The target is N-alpha-acetyltransferase 40 from Rhabditida.

Target sequence: MKADAKKKLVKKATKLINTENAIDGTKRFENISSEKVHFAFSWGTHLSDEEFEWVFQLFVINMRTMYQISQWGYDEVSKKQELRATTSRYIIAKNEDKKPIAYLHYRFDIDFDSAVLYCYEIQVEDKYQVKGIGSALLSIAECLGKKMSMDKLMATVFAFNGNSLAFFHKNGFSVDSSCPDAGDYLILSKPLSD

Starting nanobody, numbered sequentially rather than by an antibody scheme: QVQLQESGGGSVQAGGSLKLSCAASGRGFSLLSVGWFRQAPGQDREFVATISIRFRARYADSVKGRFTISRDNAKNTGYLQMNSLKPEDTAVYYCAASSDGSTRYEEDYEYWGQGTQVTVSS

In silico complex, binder last:
């Protein structure tokens, strides 16, 4: 029987309750955004019905058409289950009026031999796009991944989504060794060592 | 709780193709990774391919470039497209599913199908 220290790390990270304290707050990441924003953490299962509906509708607005034309296809029931799974975790950006305007849906996971923080969704309301909010969310995720001893950040991006590909490259992601040779998506990663 | 049933096995000549299906019943398929394993007579069960809920696919070196794993969450079904089949691919193929990520290790998979025979003749 092999020891699986990576599985233990992932389980520990997934059960983290006071995430903000684990990374010594989020105030320092606010300077990355040109908008005045604040960040909150939530478990997917702890989202209110109103919060979840906002999360889902923002995904629909930004992503549904891309899913529908992709090899993946789109299934609403499956997506809702994914967005509110027991291991789903959220960083929510809020404006000065305390209204949510963007989120990062992440999970801690095992990818073959690696413990990873996987960026499932980064969604920013249209009015607030291209203002550094997505980069701030990723910087918080990177800090969290390092604190929880993850090996890398990972994301999956449609190959035809040039804006998203550019965004991840700007934030230090590159093509992961697991990326398939063919298909309409790329698997990206950013090492967290050092 | 999910139950898995493979189909699509059969006999084919070397160089041929087959597509295996893994139908899931029950709830929560979209929250599970899907794996394919195979076992030839007298050998240990070996990893073939896995696909995560975010469509990250990984393959054993022996099938890379020839096999493609996929999933259709609307149909609660996983697939294994097997091209350029070789006699060495002859085995019982098992579908498996896991809530613990997408790994090569059979002990990480909680749910298993009954298996479907694939026979590749010279």
């Amino acid at each position: 029987m092999k020891a699986d220290a990576k599985k233990k790390l992932v389980k520990k990270a997934t059960k983290l309750i006071n995430t903000e304290n684990a990374i010594d707050g989020t105030k320092r990441f606010e300077n990355i955004s040109s908008e005045k924003v604040h960040f909150a953490f939530s478990w997917g299962t702890h989202l209110s019905d109103e919060e979840f509906e906002w999360v889902f509708q923002l995904f629909v607005i930004n992503m549904r058409t891309m899913y529908q034309i992709s090899q993946w296809g789109y299934d609403e029931v499956s997506k809702k289950q994914e967005l509110r799974a027991t291991t789903s975790r959220y960083i929510i950006a809020k404006n000065e009026d305390k209204k949510p305007i963007a989120y990062l849906h992440y999970r801690f996971d095992i990818d073959f031999d690696s413990a990873v923080l996987y960026c499932y969704e980064i969604q920013v309301e249209d009015k607030y796009q291209v203002k550094g909010i997505g980069s701030a969310l990723l910087s918080i995720a990177e800090c969290l991944g390092k604190k929880m001893s993850m090996d890398k950040l990972m994301a999956t991006v449609f190959a035809f989504n040039g804006n998203s590909l550019a965004f991840f490259h700007k934030n230090g992601f590159s093509v992961d060794s697991s990326c398939p040779d063919a298909g309409d998506y790329l698997i990206l990663s950013k090492p967290l060592s050092d | 709780q999910v139950q898995l049933q493979e189909s699509g096995g059969g006999s084919v000549q070397a160089g041929g193709s087959l597509k295996l299906s893994c139908a899931a019943s029950g709830r929560g398929f979209s929250l599970l990774s899907v794996g394919w394993f195979r076992q030839a007579p007298g050998q240990d069960r070996e990893f073939v391919a896995t696909i995560s809920i975010r469509f990250r696919a990984r393959y054993a070196d022996s099938v890379k470039g020839r096999f493609t794993i996929s999933r259709d969450n609307a149909k609660n079904t996983g697939y294994l497209q097997m091209n350029s089949l070789k006699p060495e691919d002859t085995a019982v193929y098992y579908c498996a599913a896991s809530s613990d990520g997408s790994t090569r290790y059979e002990e990480d998979y909680e749910y298993w199908g009954q298996g479907t025979q694939v026979t590749v003749s010279s």

All structures and effects here are computed, and none has been confirmed by experiment.

What happens when the nanobody has isoleucine in place of Ala57 in CDR2 and threonine in place of Ser102 in CDR3?

Result: Predicted affinity is higher, and this variant becomes the current lead. Alanine only grazed the target's Ser178, whereas isoleucine rests against its Pro180. Threonine keeps serine's backbone pairing with target Phe112 and adds hydrogen bonds to Ile110, Asp111 and Phe112. Either mutation could account for the gain.

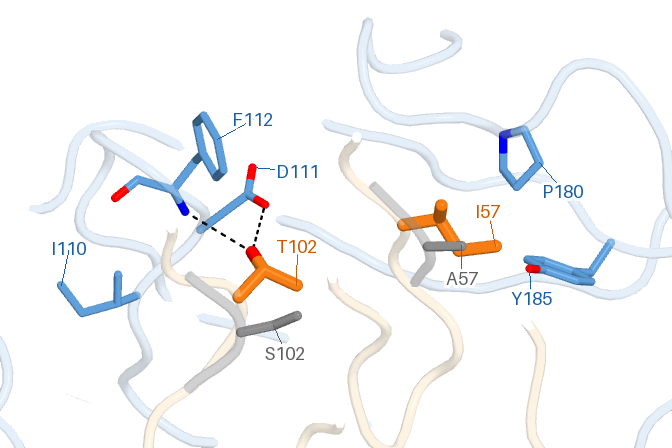
Thr102 and Ile57 near target Ile110, Asp111, Phe112 and Pro180, with old side chains gray, new ones orange and target residues blue. Throughout, dashed lines are the polar contacts of just the one model drawn; the description keeps to bonds found in a majority of the models.

What about glutamate in place of Phe55 in CDR2, with tyrosine in place of Arg104 in CDR3?

Result: The pair is predicted to destabilize the complex and is dropped. Glutamate hydrogen-bonds to the target's Trp72 and Tyr185, but puts a charge between aromatic rings that phenylalanine touched. Tyrosine turns the salt bridge to target Asp113 into a hydrogen bond. Either may be costly.

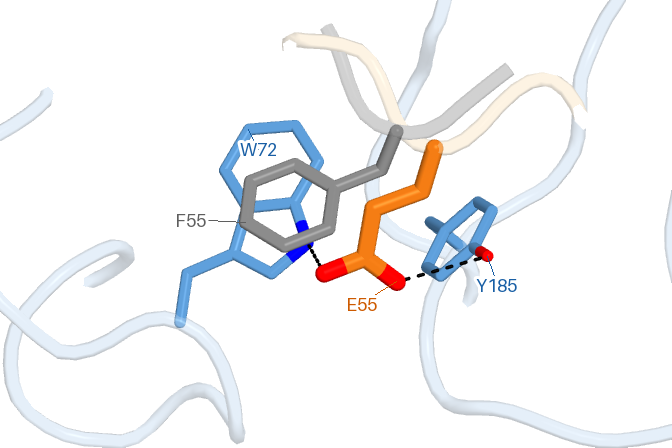
Glutamate in place of Phe55, with target Trp72 and Tyr185.

How does the lead respond to methionine in place of Arg54 in CDR2 and glutamine in place of Gly101 in CDR3?

Result: Predicted affinity is lower, so the lead stays. Methionine still lies against the target's Tyr118 and Tyr120 but cannot reproduce arginine's salt bridges to Glu82 and Glu121. Glutamine touches target Asp109 without glycine's backbone hydrogen bond. Losing these polar contacts probably outweighs the new packing.

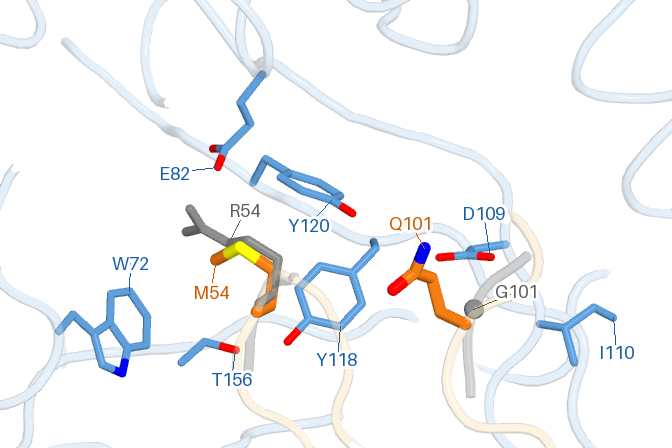
Met54 and Gln101, with target Glu82, Asp109, Tyr118 and Tyr120.

What comes of leucine in place of Arg56 in CDR2 and phenylalanine in place of Gly101?

Result: Predicted affinity is about the same, and neither mutation is kept. Leucine gives up salt bridges to the target's Asp109 and Asp111 while staying against Tyr118, Met154 and Ile187. Phenylalanine retains the backbone bond to target Asp109 and covers Ile110 and Tyr118. Nonpolar contact may offset the lost charge pairing.

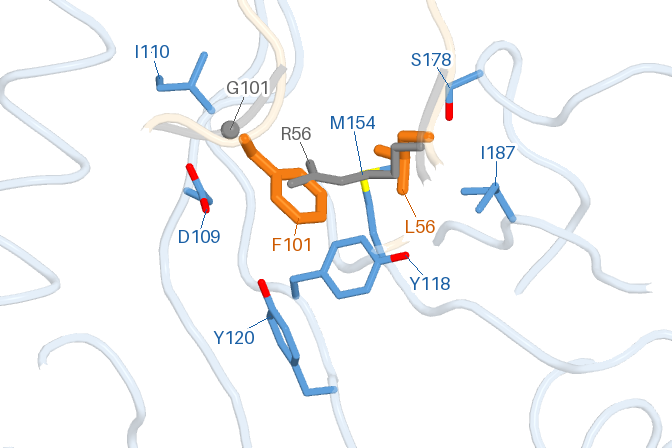
Leu56 and Phe101, with target Asp109, Ile110, Tyr118, Met154 and Ile187.

What if CDR2 carries aspartate in place of Ile53 and asparagine in place of Arg56?

Result: This variant is predicted to stabilize the complex and becomes the current lead. Aspartate adds a hydrogen bond to the target's Tyr120, which isoleucine only touched, and asparagine forms one to Tyr118. Yet Asp53 sits near the target's acidic Glu82 and Asp109, and the nanobody loses the salt bridges of Arg56 and that of Arg54 to target Glu121. The contacts do not readily explain the gain.

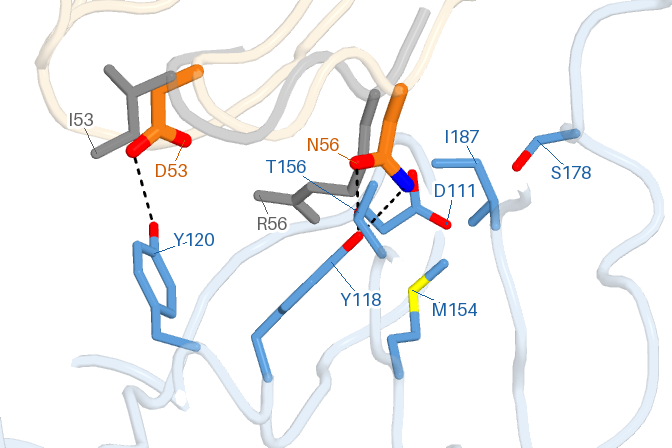
Asn56 and Asp53, with target Asp111, Tyr118, Tyr120 and Ile187.

What follows from arginine in place of Asn56, together with valine in place of Thr103 in CDR3?

Result: The complex is predicted to be about as stable, and the lead stands. Arginine trades the hydrogen bond with the target's Tyr118 for a salt bridge to Asp111. Valine meets target Ile110, where threonine had only brushed Phe112. Position 56 seems not to need a positive charge.

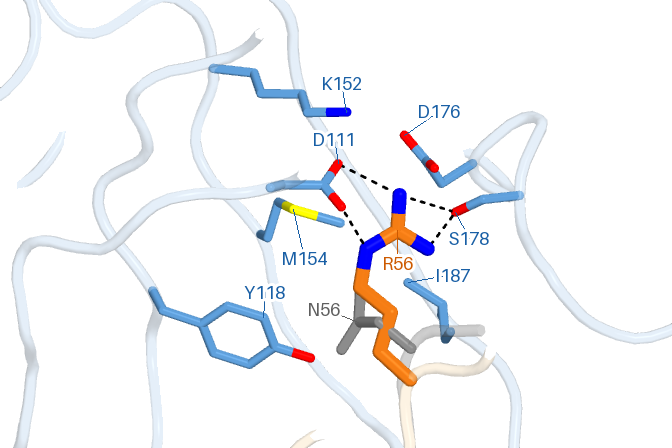
Arginine in place of Asn56, with target Asp111, Tyr118, Met154 and Ile187.

How does the nanobody fare with proline in place of Gly28 in CDR1 and glycine in place of Phe55?

Result: Predicted affinity rises, making this the current lead. Glycine 28 hardly reached the target's Gln81, while proline sits against helical Ser78 and may stiffen CDR1. Gly55 keeps the backbone bond to target Tyr185, and the nanobody's framework Arg71 now meets Trp72, which the phenyl ring had touched. That ring appears dispensable, though neither mutation is tested alone.

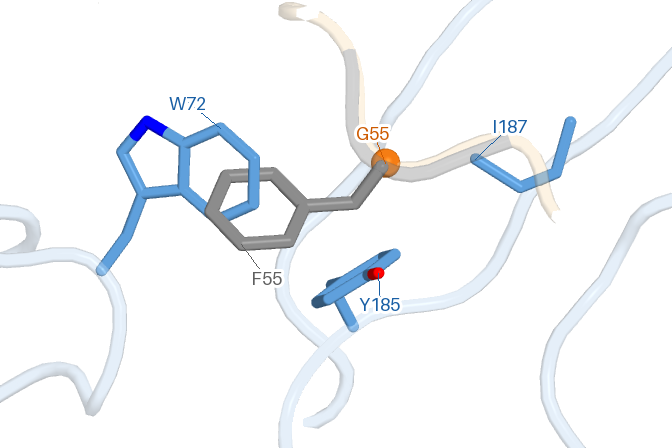
Glycine in place of Phe55, with target Trp72, Tyr185 and Ile187.

What is the effect of tyrosine in place of both Asp53 and Thr102?

Result: Predicted affinity is far lower, and the variant is discarded. Tyr53 still hydrogen-bonds to the target's Tyr120. Tyr102 contacts target Asp111 and Phe112 but loses threonine's backbone pairing with Ile110 and Phe112. The nanobody's Arg54 also switches its salt bridge from target Glu82 to Asp109. The bulky rings may push both loops out of position.

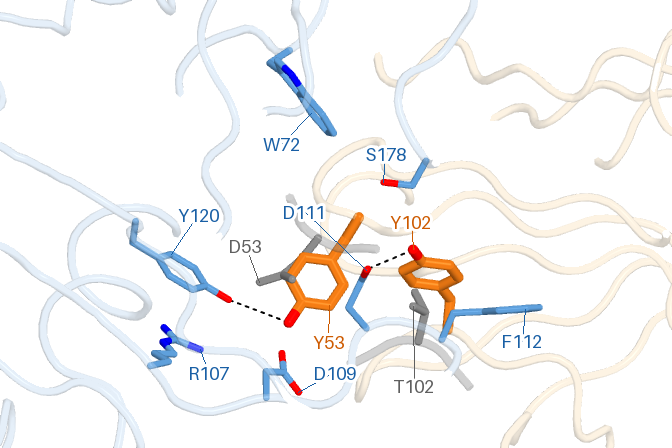
Tyr102 and Tyr53, with target Asp109, Asp111, Phe112 and Tyr120.

What do threonine in place of Ser30 in CDR1 and arginine in place of Glu107 in CDR3 bring?

Result: Predicted affinity hardly moves, so the lead is unchanged. Threonine preserves the hydrogen bond to the target's Ser78 and adds some packing. Arginine replaces a contact with target Met1 by a salt bridge to Asp4. Such a bridge near the chain's end may be too exposed to matter.

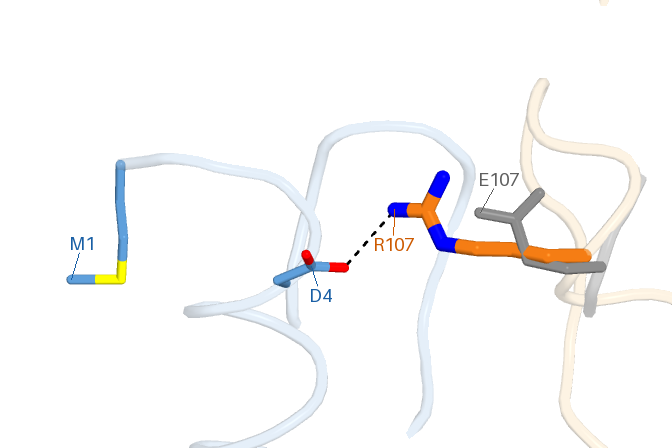
Arginine in place of Glu107, with target Met1 and Asp4.

What happens with valine in place of Leu31 in CDR1 and lysine in place of Arg58 in CDR2?

Result: These mutations are predicted to destabilize the complex greatly and are not kept. Leucine reached the target's Gln81 and Glu82, but the shorter valine makes no lasting contact. Lysine stays beside target Phe112 and Ser178 yet loses the salt bridges to Asp111 and Asp176. Chemically conservative swaps may still cost reach and geometry.

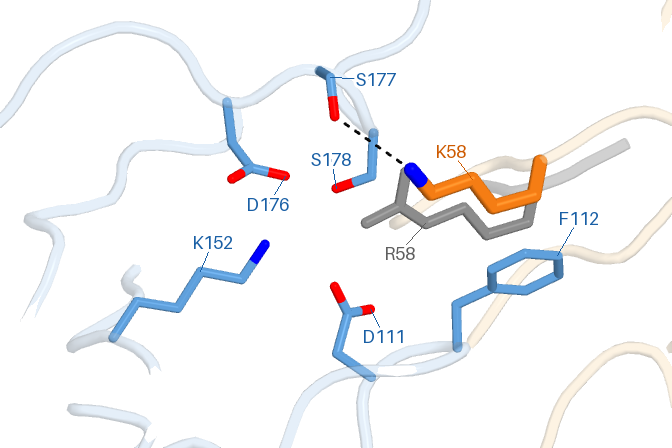
Lysine in place of Arg58, with target Asp111, Phe112, Asp176 and Ser178.

And alanine in place of Arg54, with tyrosine in place of Gly101?

Result: Predicted affinity falls sharply, leaving the lead as it was. Alanine remains by the target's Tyr118 and Tyr120 but forfeits the Glu82 salt bridge. Tyrosine touches target Lys7 and Ile110 and loses the backbone bond to Asp109. As in the methionine variant, both polar contacts vanish together, so either could be responsible.

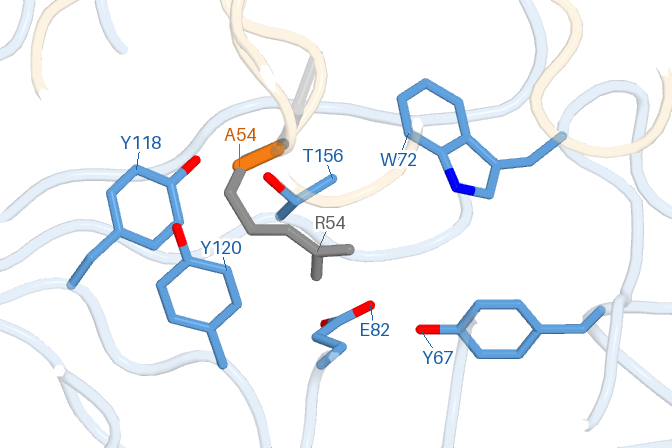
Alanine in place of Arg54, with target Glu82, Tyr118, Tyr120 and Thr156.

What if CDR3 has glutamate in place of Asp100 and aspartate in place of Glu110?

Result: No real change in affinity is predicted, and the lead stays. Either acid at position 100 only skims the target's Asp109, and nanobody position 110 has no persistent contact before or after. Both mutations preserve charge and offer the target little that is new.

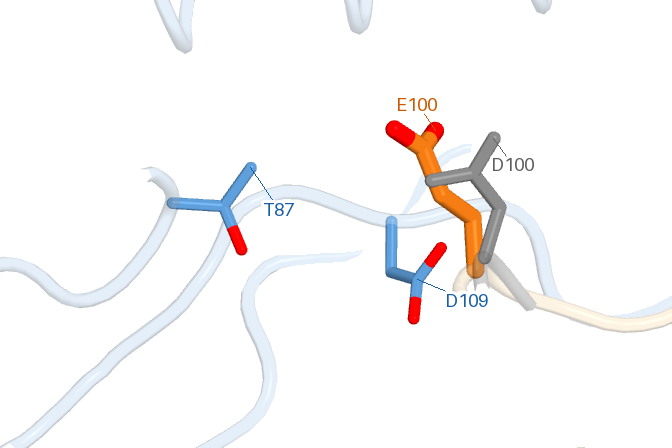
Glutamate in place of Asp100, with target Thr87 and Asp109.

How does a variant with tyrosine in place of Arg58 and leucine in place of Thr102 compare?

Result: It is level with the current lead in predicted affinity and is not adopted. Tyrosine gives up arginine's salt bridges but hydrogen-bonds to the target's Asp111 and lies against Phe112 and Ser178. Leucine maintains the backbone pairing with target Ile110 and Phe112. Neither the charge at 58 nor the hydroxyl at 102 seems essential.

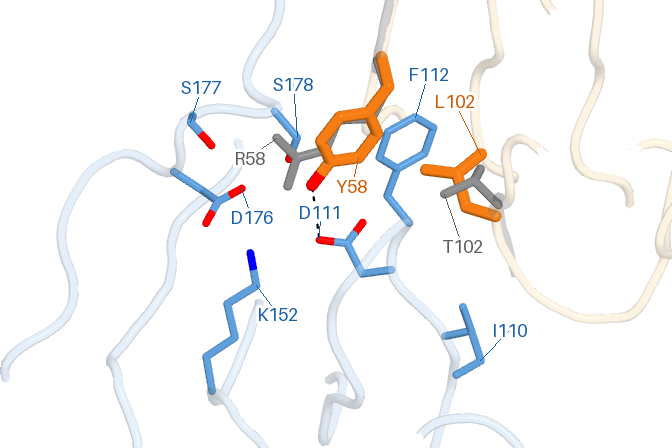
Tyr58 and Leu102, with target Ile110, Asp111, Phe112 and Ser178.

What about proline in place of Thr102 and asparagine in place of Arg104?

Result: The variant is predicted to destabilize the complex and is set aside. Proline, which has no backbone NH, keeps the pairing with the target's Phe112 but not Ile110. Asparagine loses the salt bridge to target Asp113 and scarcely reaches Phe112, which also loses the nanobody's framework Phe47. The hold on this target loop probably loosens.

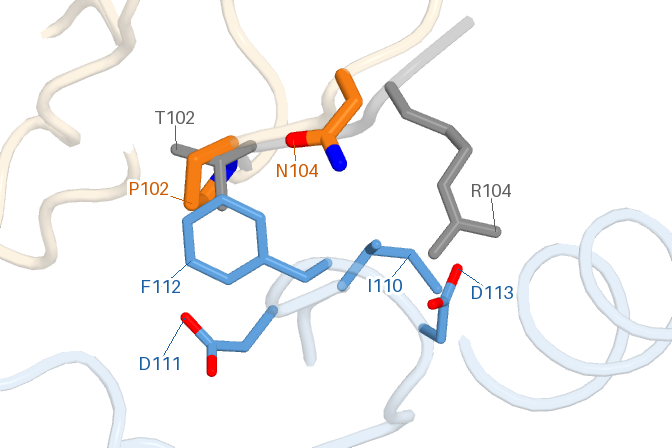
Pro102 and Asn104, with target Ile110, Asp111, Phe112 and Asp113.

What comes of proline in place of Ile57 and, in CDR3, leucine in place of Asp108?

Result: Predicted affinity drops, so the lead holds. Proline still touches the target's Pro180 but loses isoleucine's backbone hydrogen bond to Ser178. Leucine stays against target Lys7 without aspartate's salt bridge, although the nanobody's Asp100 picks one up. The nanobody's Leu31 also leaves target Gln81 and Glu82. Any of these losses could contribute.

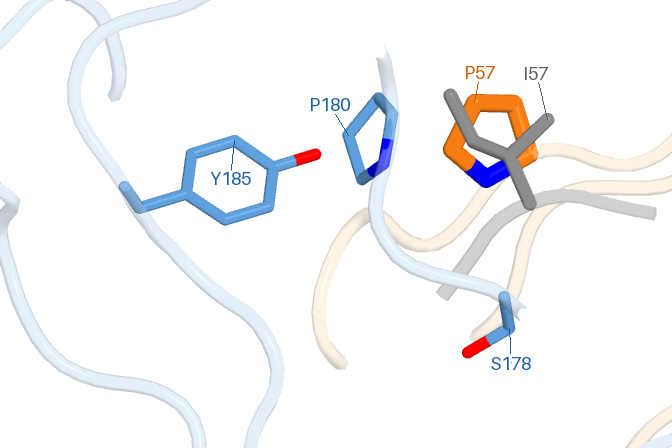
Proline in place of Ile57, with target Ser178, Pro180 and Tyr185.

What is the effect of isoleucine in place of Pro28 and valine in place of Thr102?

Result: Predicted stability is essentially unchanged, and neither is carried forward. Isoleucine extends proline's contact with the target's Ser78 to Val77. Valine, shaped like threonine, retains the backbone pairing with target Ile110 and Phe112. Both positions seem to accept branched nonpolar side chains.

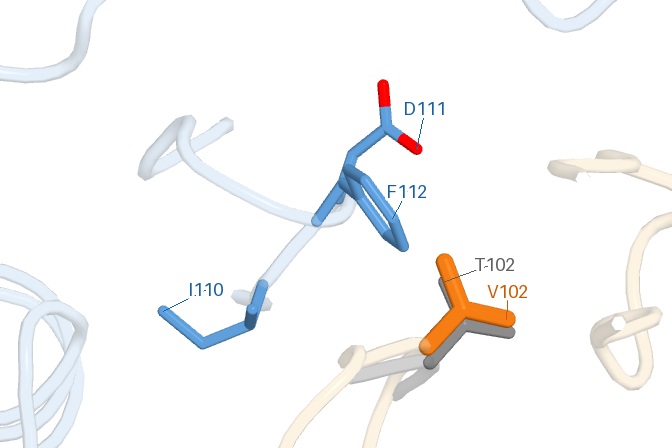
Valine in place of Thr102, with target Ile110, Asp111 and Phe112.

How does the lead take phenylalanine in place of Arg104 and tyrosine in place of Asp108?

Result: Lower affinity is predicted, and both mutations are dropped. The rings keep contact with the target's Phe112 and Lys7, respectively, and tyrosine hydrogen-bonds to Asp4, but the salt bridges to Asp113 and Lys7 disappear. Packing apparently does not make up for the lost charge pairing.

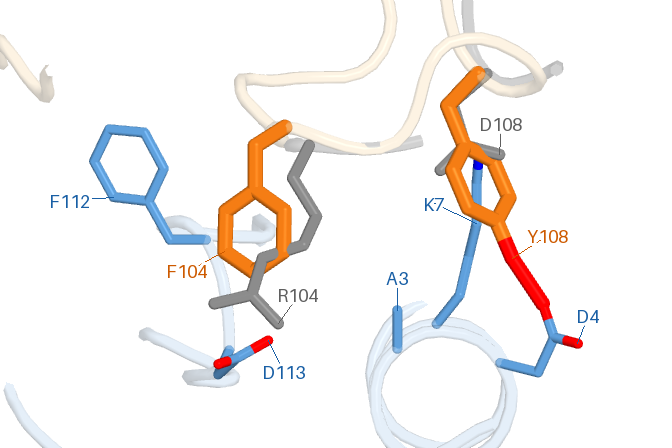
Tyr108 and Phe104, with target Asp4, Lys7, Phe112 and Asp113.

What happens with histidine in place of Arg58 and, in CDR3, threonine in place of Ser98?

Result: The pair is predicted to stabilize the complex and becomes the current lead. Histidine exchanges arginine's salt bridges for a hydrogen bond and packing with the target's Asp111, stays against Phe112 and Ser178, and avoids the like charge near Lys152. Position 98 has no lasting target contact either way. Histidine is the likelier cause, though threonine could help indirectly by shaping CDR3.

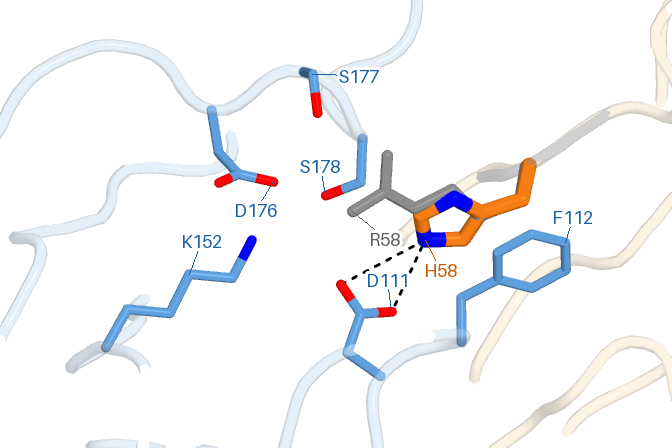
Histidine in place of Arg58, with target Asp111, Phe112, Lys152 and Ser178.

This variant is the best overall, with a confidently modelled interface and far higher predicted affinity than the starting nanobody. It carries Pro28, Asp53, Gly55, Asn56, Ile57, His58, Thr98 and Thr102.

Final sequence: QVQLQESGGGSVQAGGSLKLSCAASGRPFSLLSVGWFRQAPGQDREFVATISDRGNIHYADSVKGRFTISRDNAKNTGYLQMNSLKPEDTAVYYCAATSDGTTRYEEDYEYWGQGTQVTVSS

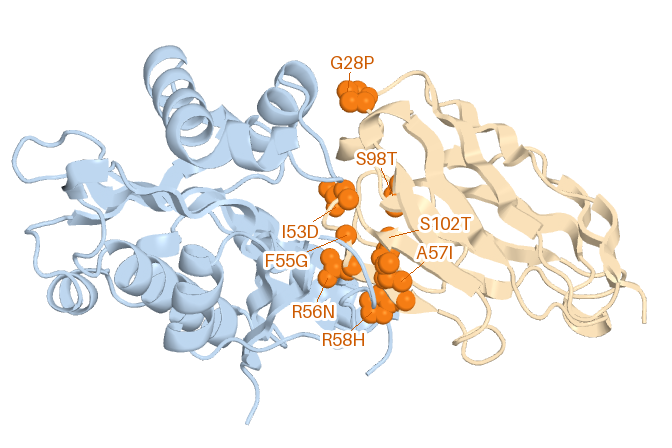
The final complex, with the target pale blue, the nanobody pale orange and side chains that differ from the start as orange spheres.

The predictions favor a binder whose CDR2 and CDR3 carry most of the interface, though paired mutations make each preference an inference. In CDR2, they favor arginine at 54, bridging to the target's Glu82 beside Tyr118 and Tyr120, and a nonpolar residue at 57 that touches target Pro180 while its backbone bonds to Ser178. Position 58 suits a flat side chain that hydrogen-bonds to target Asp111 beside Phe112, with histidine in the best design. Small polar residues serve at 53 and 56, and glycine suffices at 55.

In CDR3, the predictions favor backbone bonds from 101 to target Asp109 and from 102 to Phe112, with threonine, valine or leucine at 102. Arginine at 104 and aspartate at 108 pair with the target's Asp113 and Lys7. In CDR1, leucine at 31 reaches the helix bearing target Gln81 and Glu82, while position 30 offers a hydroxyl to Ser78.

The predictions argue against replacing the nanobody's Arg54, Arg104 or Asp108, shortening Leu31, or placing glutamate at 55, proline at 57, lysine at 58, or tyrosine or proline at 102.